An aspartate on a helix stood at the centre of this site, hydrogen-bonded to the backbone of the starting nanobody's CDR2 loop, with a largely hydrophobic sheet beside it. The target was a DUF4252 domain-containing protein from Prevotella. The structures and binding effects described here, however plausible, were computed rather than measured.

Target sequence: MRTLFISLALLAVSMVAKAQNVESIFEQFRNHENVELVDVPKELLAFGLKASGNKDAQKWVDKIDHLRVLSLEEATKATKKEFQKAVEAFNWKGYDEMIKVNSEGSKVRIMTQGTNEIIKRLVIYTVEDDECAFVVIDGNIAPKDIDGIIESATSK

Starting nanobody (VHH): QLQLVESGGGLVQAGGSMRLSCAASRNVPISKMGWHRQAPGKQRELVAKIGLVNTEYADSVKGRFTISRDNTKNTVYLQMNSLKVEDTAVYYCAALELLSGELYWGQGTQVTVSS

The two are predicted to dock like this:
Amino acid sequence: MRTLFISLALLAVSMVAKAQNVESIFEQFRNHENVELVDVPKELLAFGLKASGNKDAQKWVDKIDHLRVLSLEEATKATKKEFQKAVEAFNWKGYDEMIKVNSEGSKVRIMTQGTNEIIKRLVIYTVEDDECAFVVIDGNIAPKDIDGIIESATSK
Amino acid sequence: QLQLVESGGGLVQAGGSMRLSCAASRNVPISKMGWHRQAPGKQRELVAKIGLVNTEYADSVKGRFTISRDNTKNTVYLQMNSLKVEDTAVYYCAALELLSGELYWGQGTQVTVSS
Repeated sequence: MRTLFISLALLAVSMVAKAQNVESIFEQFRNHENVELVDVPKELLAFGLKASGNKDAQKWVDKIDHLRVLSLEEATKATKKEFQKAVEAFNWKGYDEMIKVNSEGSKVRIMTQGTNEIIKRLVIYTVEDDECAFVVIDGNIAPKDIDGIIESATSK
Repeated sequence: QLQLVESGGGLVQAGGSMRLSCAASRNVPISKMGWHRQAPGKQRELVAKIGLVNTEYADSVKGRFTISRDNTKNTVYLQMNSLKVEDTAVYYCAALELLSGELYWGQGTQVTVSS
């Protein structure tokens, strides 16, 4: 009996621990039911974009080193709430905030690492019932290319 | 589902100014929004669009039109200055949700520029 209570207390503490990097978000959710992970290294980006016929994406394919998309659109409400808590607890030290929207039932953040001229990491998340996702793009991204990169990376 | 409602159209003299508004029925913060127009007998053409970072204008309106958005009101605006008769058209609001790829159109508002 006492050993069981100690184990439950340790689990409760781990559930509130702050995530230290984006990898911990991907690891936490990748095996949840109806959660999809797309993980595309640089070598496969060029192949996939050529196969898609997306002419606009070829402009910036050399600027992207790694694309990761965690889609929770089809996940349970409990999983989406767990995701909301995880991204709210995430330590964003070293990131710049490009967009923040907090409204009733909707939370959207776009965070960047890098300089004003070259973004090394772009992190996008949204927590909504019909748009729930976590997107991480690594590379050497000019700010002017952000709109096109997001559009190409998240639509098929 | 997203609904877009345009307002602000009407009759204006050449050289005048007009501001169009487009209100979205919900938050669409990760989107491209913009304006297209269709003159009588012509194909619908892009006028201006605004994304997360970028704005884009048709060559025919550069320097005269300004697009802006207010995400707290879910509204995009088109300020049209130095209007010409050639700007006469039905103006349509459009929104592209970047994560889903879904594209939405408004019903349009008439802009008539008289000489």

Residues were numbered sequentially along each chain, not by an antibody scheme. Each variant was built on, and compared with, the best design so far: the incumbent.

## Variant 1

Ile30Asp with Asn54Tyr gave a worse predicted binder. The binder's Ile30 had rested against target Val108, while its Asn54 had hydrogen-bonded to target Lys144 and that central aspartate, Asp147. The variant could not be placed reliably, so the cause remained uncertain, although a carboxylate generally suits a hydrophobic surface poorly.

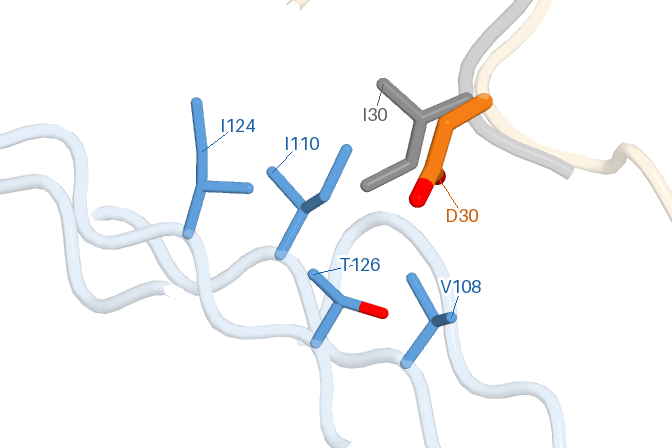
Ile30Asp is overlaid on the incumbent's pose, with the old side chain gray, the new one orange, and target Val108, Ile110, Ile124 and Thr126 blue. Each close-up shows one of several predicted models, with close polar atoms joined by dashes; a bond that most other predictions lack is treated as absent in the text.

## Variant 2

As a result of Leu52Phe and Thr55Pro, predicted affinity decreased. In CDR2, Leu52 had lain against target Ile99 and Ile110, whereas Thr55 had made no lasting contact. Proline restricts the backbone and might have distorted the loop, but without a dependable pose neither edit could be blamed.

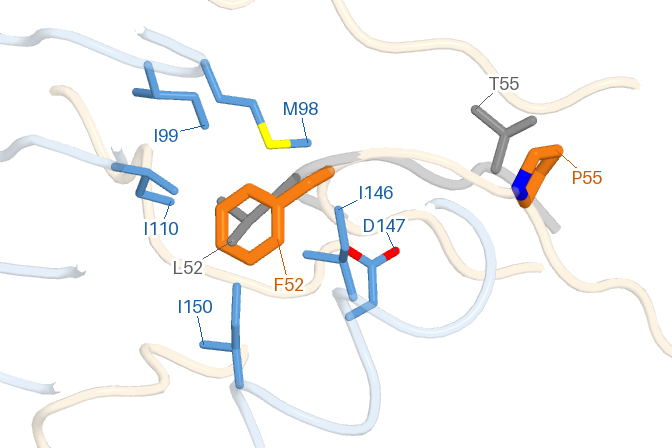
Leu52Phe and Thr55Pro are shown with target Ile99, Ile110, Asp147 and Ile150.

## Variant 3

The predicted effect of Ser31His and Leu99Trp on affinity was beneficial. Where serine had lacked a stable partner, His31 in CDR1 hydrogen-bonded to target Asp147 and leaned on Ile150 and Glu151 of the same helix. In CDR3, Trp99 reached beyond leucine's footprint to target Ile124, Ala133 and Val135. The pose shifted, and binder Ile30 left target Val108. Either ring could have helped by covering more surface, and both edits were carried forward.

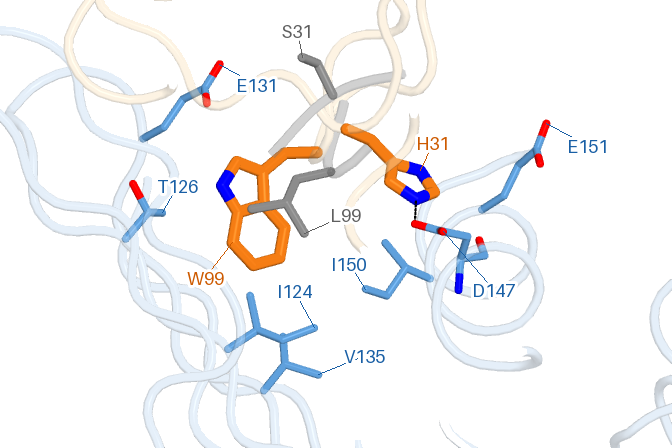
Ser31His and Leu99Trp are shown with target Ile124, Val135, Asp147, Ile150 and Glu151.

## Variant 4

Arg26Gln with Glu97Arg made a better binder in the prediction. Glu97 in CDR3 had sat near the like-charged target Glu131; arginine instead formed a salt bridge with target Glu128. Binder position 26 had no consistent contact before or after, so charge reversal beside this acidic loop was the likelier, though unisolated, cause. Both edits entered the incumbent.

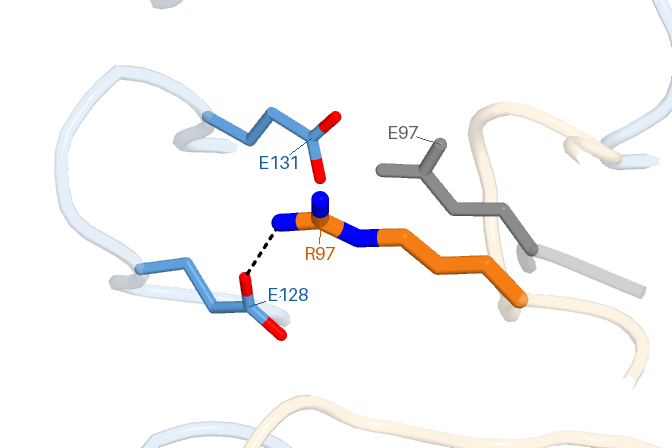
Glu97Arg is shown with target Glu128 and Glu131.

## Variant 5

With Lys32Asn and Arg97Tyr, computed affinity fell. The binder gave up its salt bridges from Lys32 to target Glu151 and from Arg97 to target Glu128. The neutral replacements only grazed those glutamates and apparently offered too little in exchange.

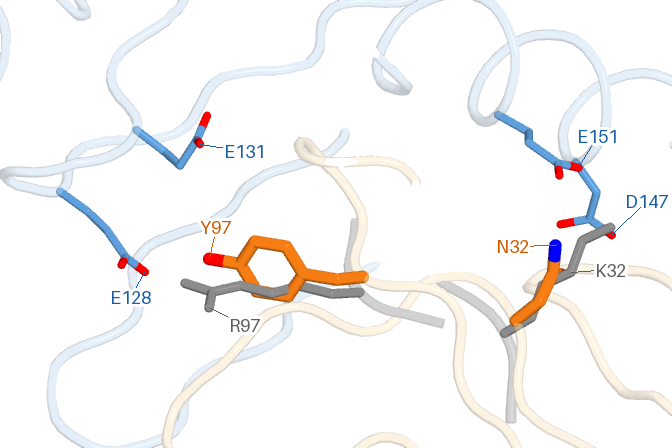
Lys32Asn and Arg97Tyr are shown with target Glu128, Glu131 and Glu151.

## Variant 6

The modelled effect of Pro29Ile and Val53Ile was strongly detrimental. Binder residue 29 moved from target Val108 and Glu128 to Ile99 and Val101, and binder residue 53 from target Ile146 to Met98. In the altered pose, the binder's His31 lost a hydrogen bond to target Asp147 and some packing against the helix. The new side chains seemed to have unseated the nanobody.

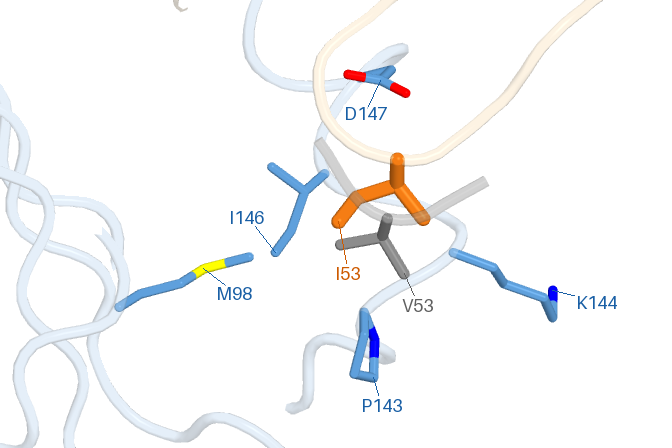
Val53Ile is shown with target Met98, Ile146 and Asp147.

## Variant 7

His31Tyr with Trp99Thr gave a far worse predicted binder. Tyrosine reproduced histidine's contacts with the target helix. Threonine gained a hydrogen bond to target Glu128 but no longer reached target Ala133, Val135 or Thr154. This contrast pointed to the loss of tryptophan's broad nonpolar face, without proving tyrosine harmless.

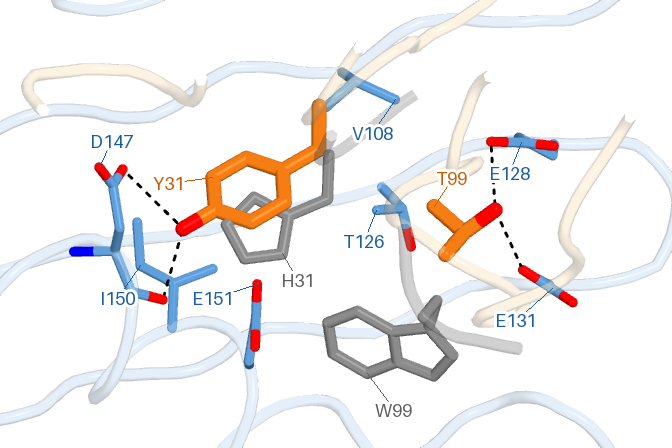
His31Tyr and Trp99Thr are shown with target Thr126, Glu128, Asp147 and Glu151.

## Variant 8

As a result of Lys32Trp and Leu52Phe, predicted affinity increased greatly. Binder Trp32 replaced the salt bridge to target Glu151 with a hydrogen bond and also lay against target Asp147. Binder Phe52 kept leucine's contacts and added target Val101 and Ile150, spanning sheet and helix. Both edits were kept. Phenylalanine's presence here suggested that variant 2 had suffered from Thr55Pro or from its different background.

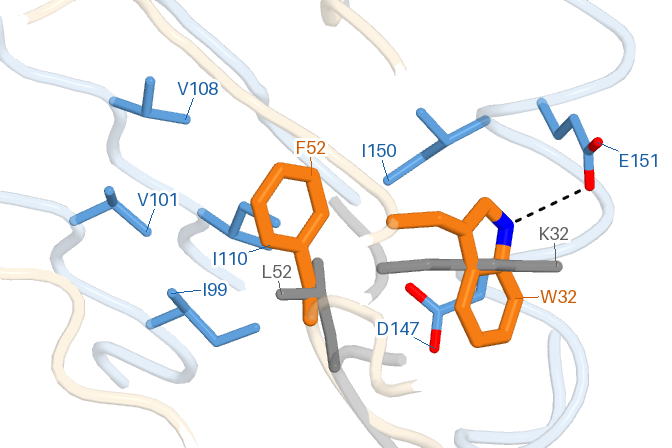
Lys32Trp and Leu52Phe are shown with target Ile99, Val101, Asp147, Ile150 and Glu151.

## Variant 9

The expected effect of Asn27Pro and Gly51Pro on affinity was severely detrimental. Binder Pro27 lost asparagine's hydrogen bond to the backbone of target Glu104. Binder Pro51 pressed on target Asp147, which glycine had only brushed, while the binder's His31 and Trp32 lost their hydrogen bonds to the helix's acidic side chains. Rigid rings may have disturbed the fit of both binder loops.

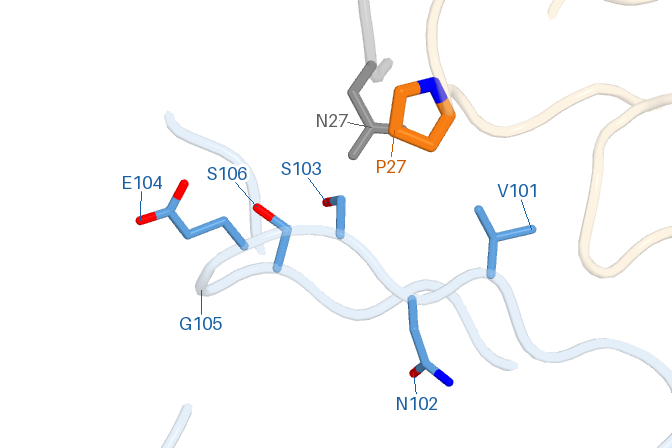
Asn27Pro is shown with target Ser103, Glu104 and Ser106.

## Variant 10

Leu96Asp with Arg97Tyr yielded a worse binder as modelled. In CDR3, aspartate lost leucine's contact with target Glu151, tyrosine lost the salt bridge that arginine by then made with target Glu131, and the pose moved. Adding an acid while removing a base probably suited this acidic surface poorly.

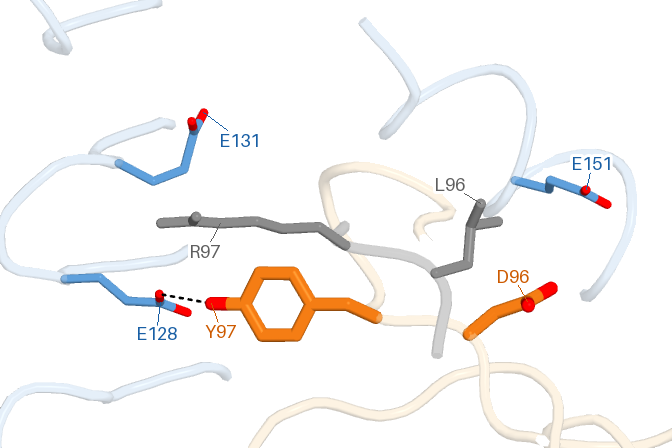
Leu96Asp and Arg97Tyr are shown with target Glu128, Glu131 and Glu151.

## Variant 11

After His31Val and Ser100Tyr, computed affinity dropped sharply. Binder Val31 touched only target Glu151, and its short nonpolar side chain could not hydrogen-bond to target Asp147. Binder Tyr100, like the serine before it, merely skimmed the target, making the missing histidine the more plausible cause.

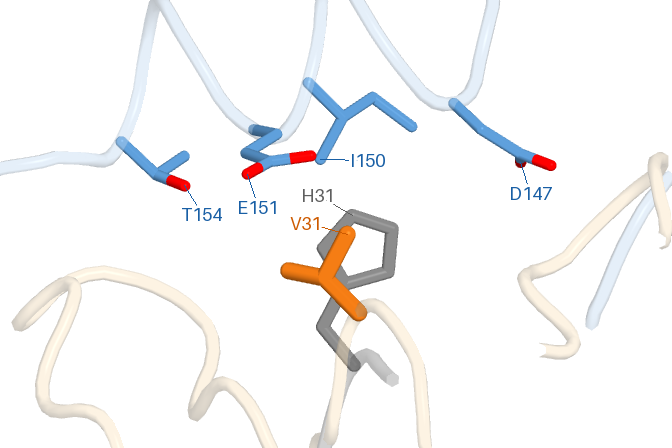
His31Val is shown with target Asp147, Ile150 and Glu151.

## Variant 12

The predicted effect of Gly51Asn and Phe52Leu was detrimental. Binder Leu52 met target Val108 and Ile110 but gave up the ring's contacts with target Ile99, Val101 and Ile150. Binder Asn51 settled against target Asp147. Poorer filling between sheet and helix could have explained the result, as could losing glycine's backbone freedom.

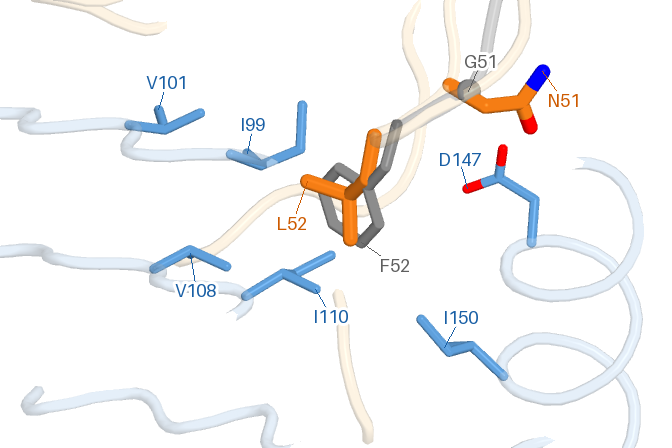
Gly51Asn and Phe52Leu are shown with target Ile99, Val101, Ile110, Asp147 and Ile150.

## Variant 13

Trp32Met with Val53Ala made a weaker predicted binder. Methionine lost tryptophan's packing against target Asp147 and its hydrogen bond to target Glu151. Alanine kept the binder's backbone hydrogen bond to Asp147 but fell short of target Ile146. Both edits thinned the contact with the helix, so either might have contributed.

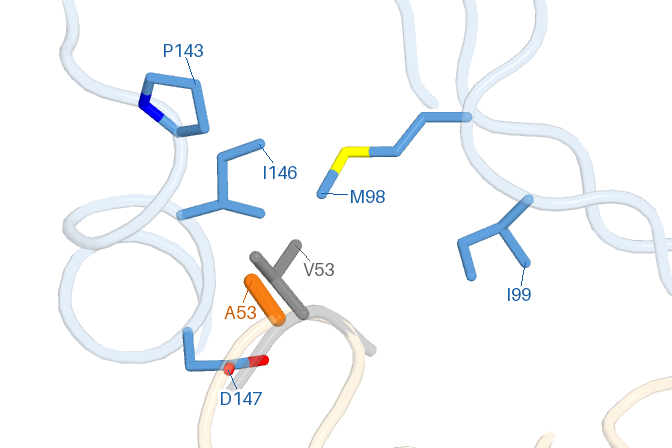
Val53Ala is shown with target Met98, Ile146 and Asp147.

## Variant 14

As a result of His31Ser and Gly101Ile, modelled affinity decreased steeply. Binder Ser31 retained none of histidine's hold on target Asp147, Ile150 and Glu151, while binder Ile101 gained a contact with target Ser155. As in variant 11, a small side chain at binder position 31 seemed costly, though a second edit again clouded the comparison.

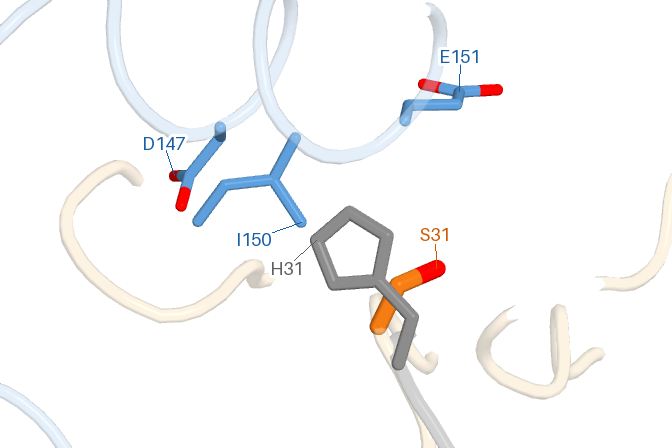
His31Ser is shown with target Asp147, Ile150 and Glu151.

## Variant 15

The computed effect of His31Phe and Leu98Tyr on affinity was highly detrimental. Binder Phe31 still lay against target Asp147 but could not hydrogen-bond to it, and the neighbouring Trp32 lost its bond to target Glu151. Binder Tyr98 added packing on the helix but lost the backbone hydrogen bond to target Thr154. Aromatic bulk apparently did not make up for these polar contacts.

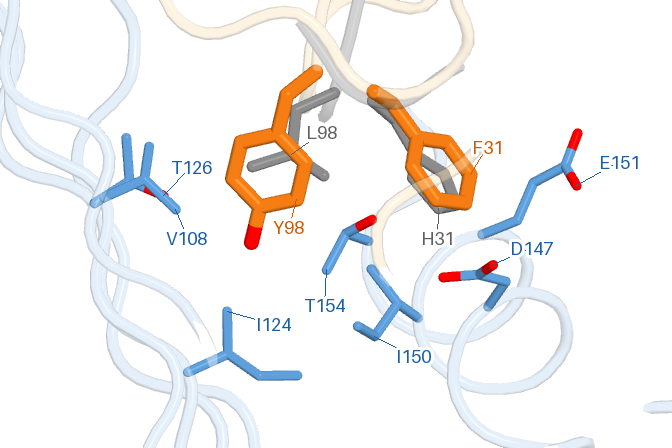
His31Phe and Leu98Tyr are shown with target Val108, Asp147, Glu151 and Thr154.

## Variant 16

Val28Ile with Trp99Phe gave a worse predicted binder. Binder residue 28 scarcely met target Ser106 in either form. Binder Phe99 touched the same target residues as tryptophan but, lacking the indole NH, lost the hydrogen bond to target Thr126. That bond or the larger ring may have been tryptophan's advantage.

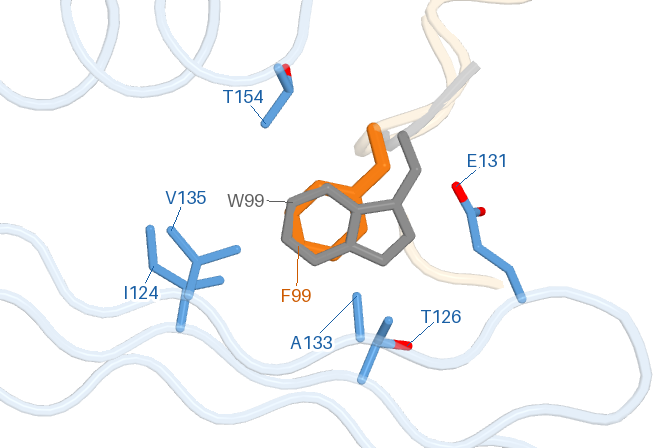
Trp99Phe is shown with target Ile124, Thr126, Ala133 and Val135.

## What the predictions favored

The best design was variant 8, predicted to bind far better than the start. It carried Arg26Gln, Ser31His, Lys32Trp, Leu52Phe, Glu97Arg and Leu99Trp.

Final sequence: QLQLVESGGGLVQAGGSMRLSCAASQNVPIHWMGWHRQAPGKQRELVAKIGFVNTEYADSVKGRFTISRDNTKNTVYLQMNSLKVEDTAVYYCAALRLWSGELYWGQGTQVTVSS

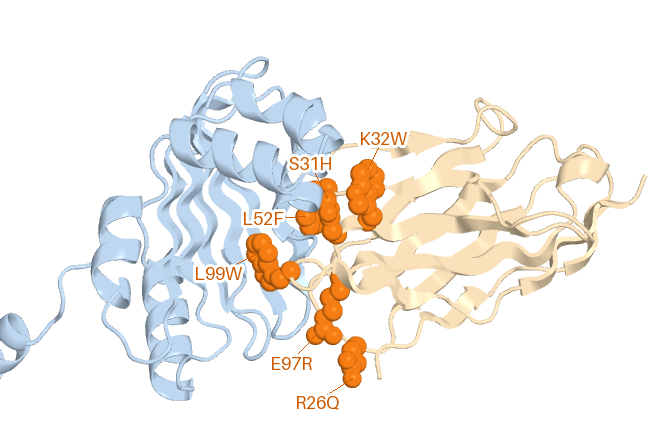
The final complex is shown with the target pale blue, the binder pale orange, and side chains that differ from the start as orange spheres.

Because edits came in pairs, each positional preference remained an inference. Against the target helix, the predictions favored rings able to donate hydrogen bonds: binder His31 for target Asp147, and binder Trp32 for target Glu151. The backbone of binder residues 52 to 54 also held Asp147. Against the hydrophobic sheet, they favored large binder aromatics, with Phe52 bridging to the helix and Trp99 combining broad packing with a hydrogen bond to target Thr126. Beside target Glu128 and Glu131, they favored a positive charge, supplied by binder Arg97.

The predictions disfavored designs with acids at binder positions 30, 96 or 97, small or purely nonpolar side chains at 31, smaller ones at 32, 52 or 99, or new prolines in CDR1 and CDR2. Bulk alone was no guide: designs that kept the binder's Pro29, Gly51, Val53 and Leu98 fared better than those that enlarged them.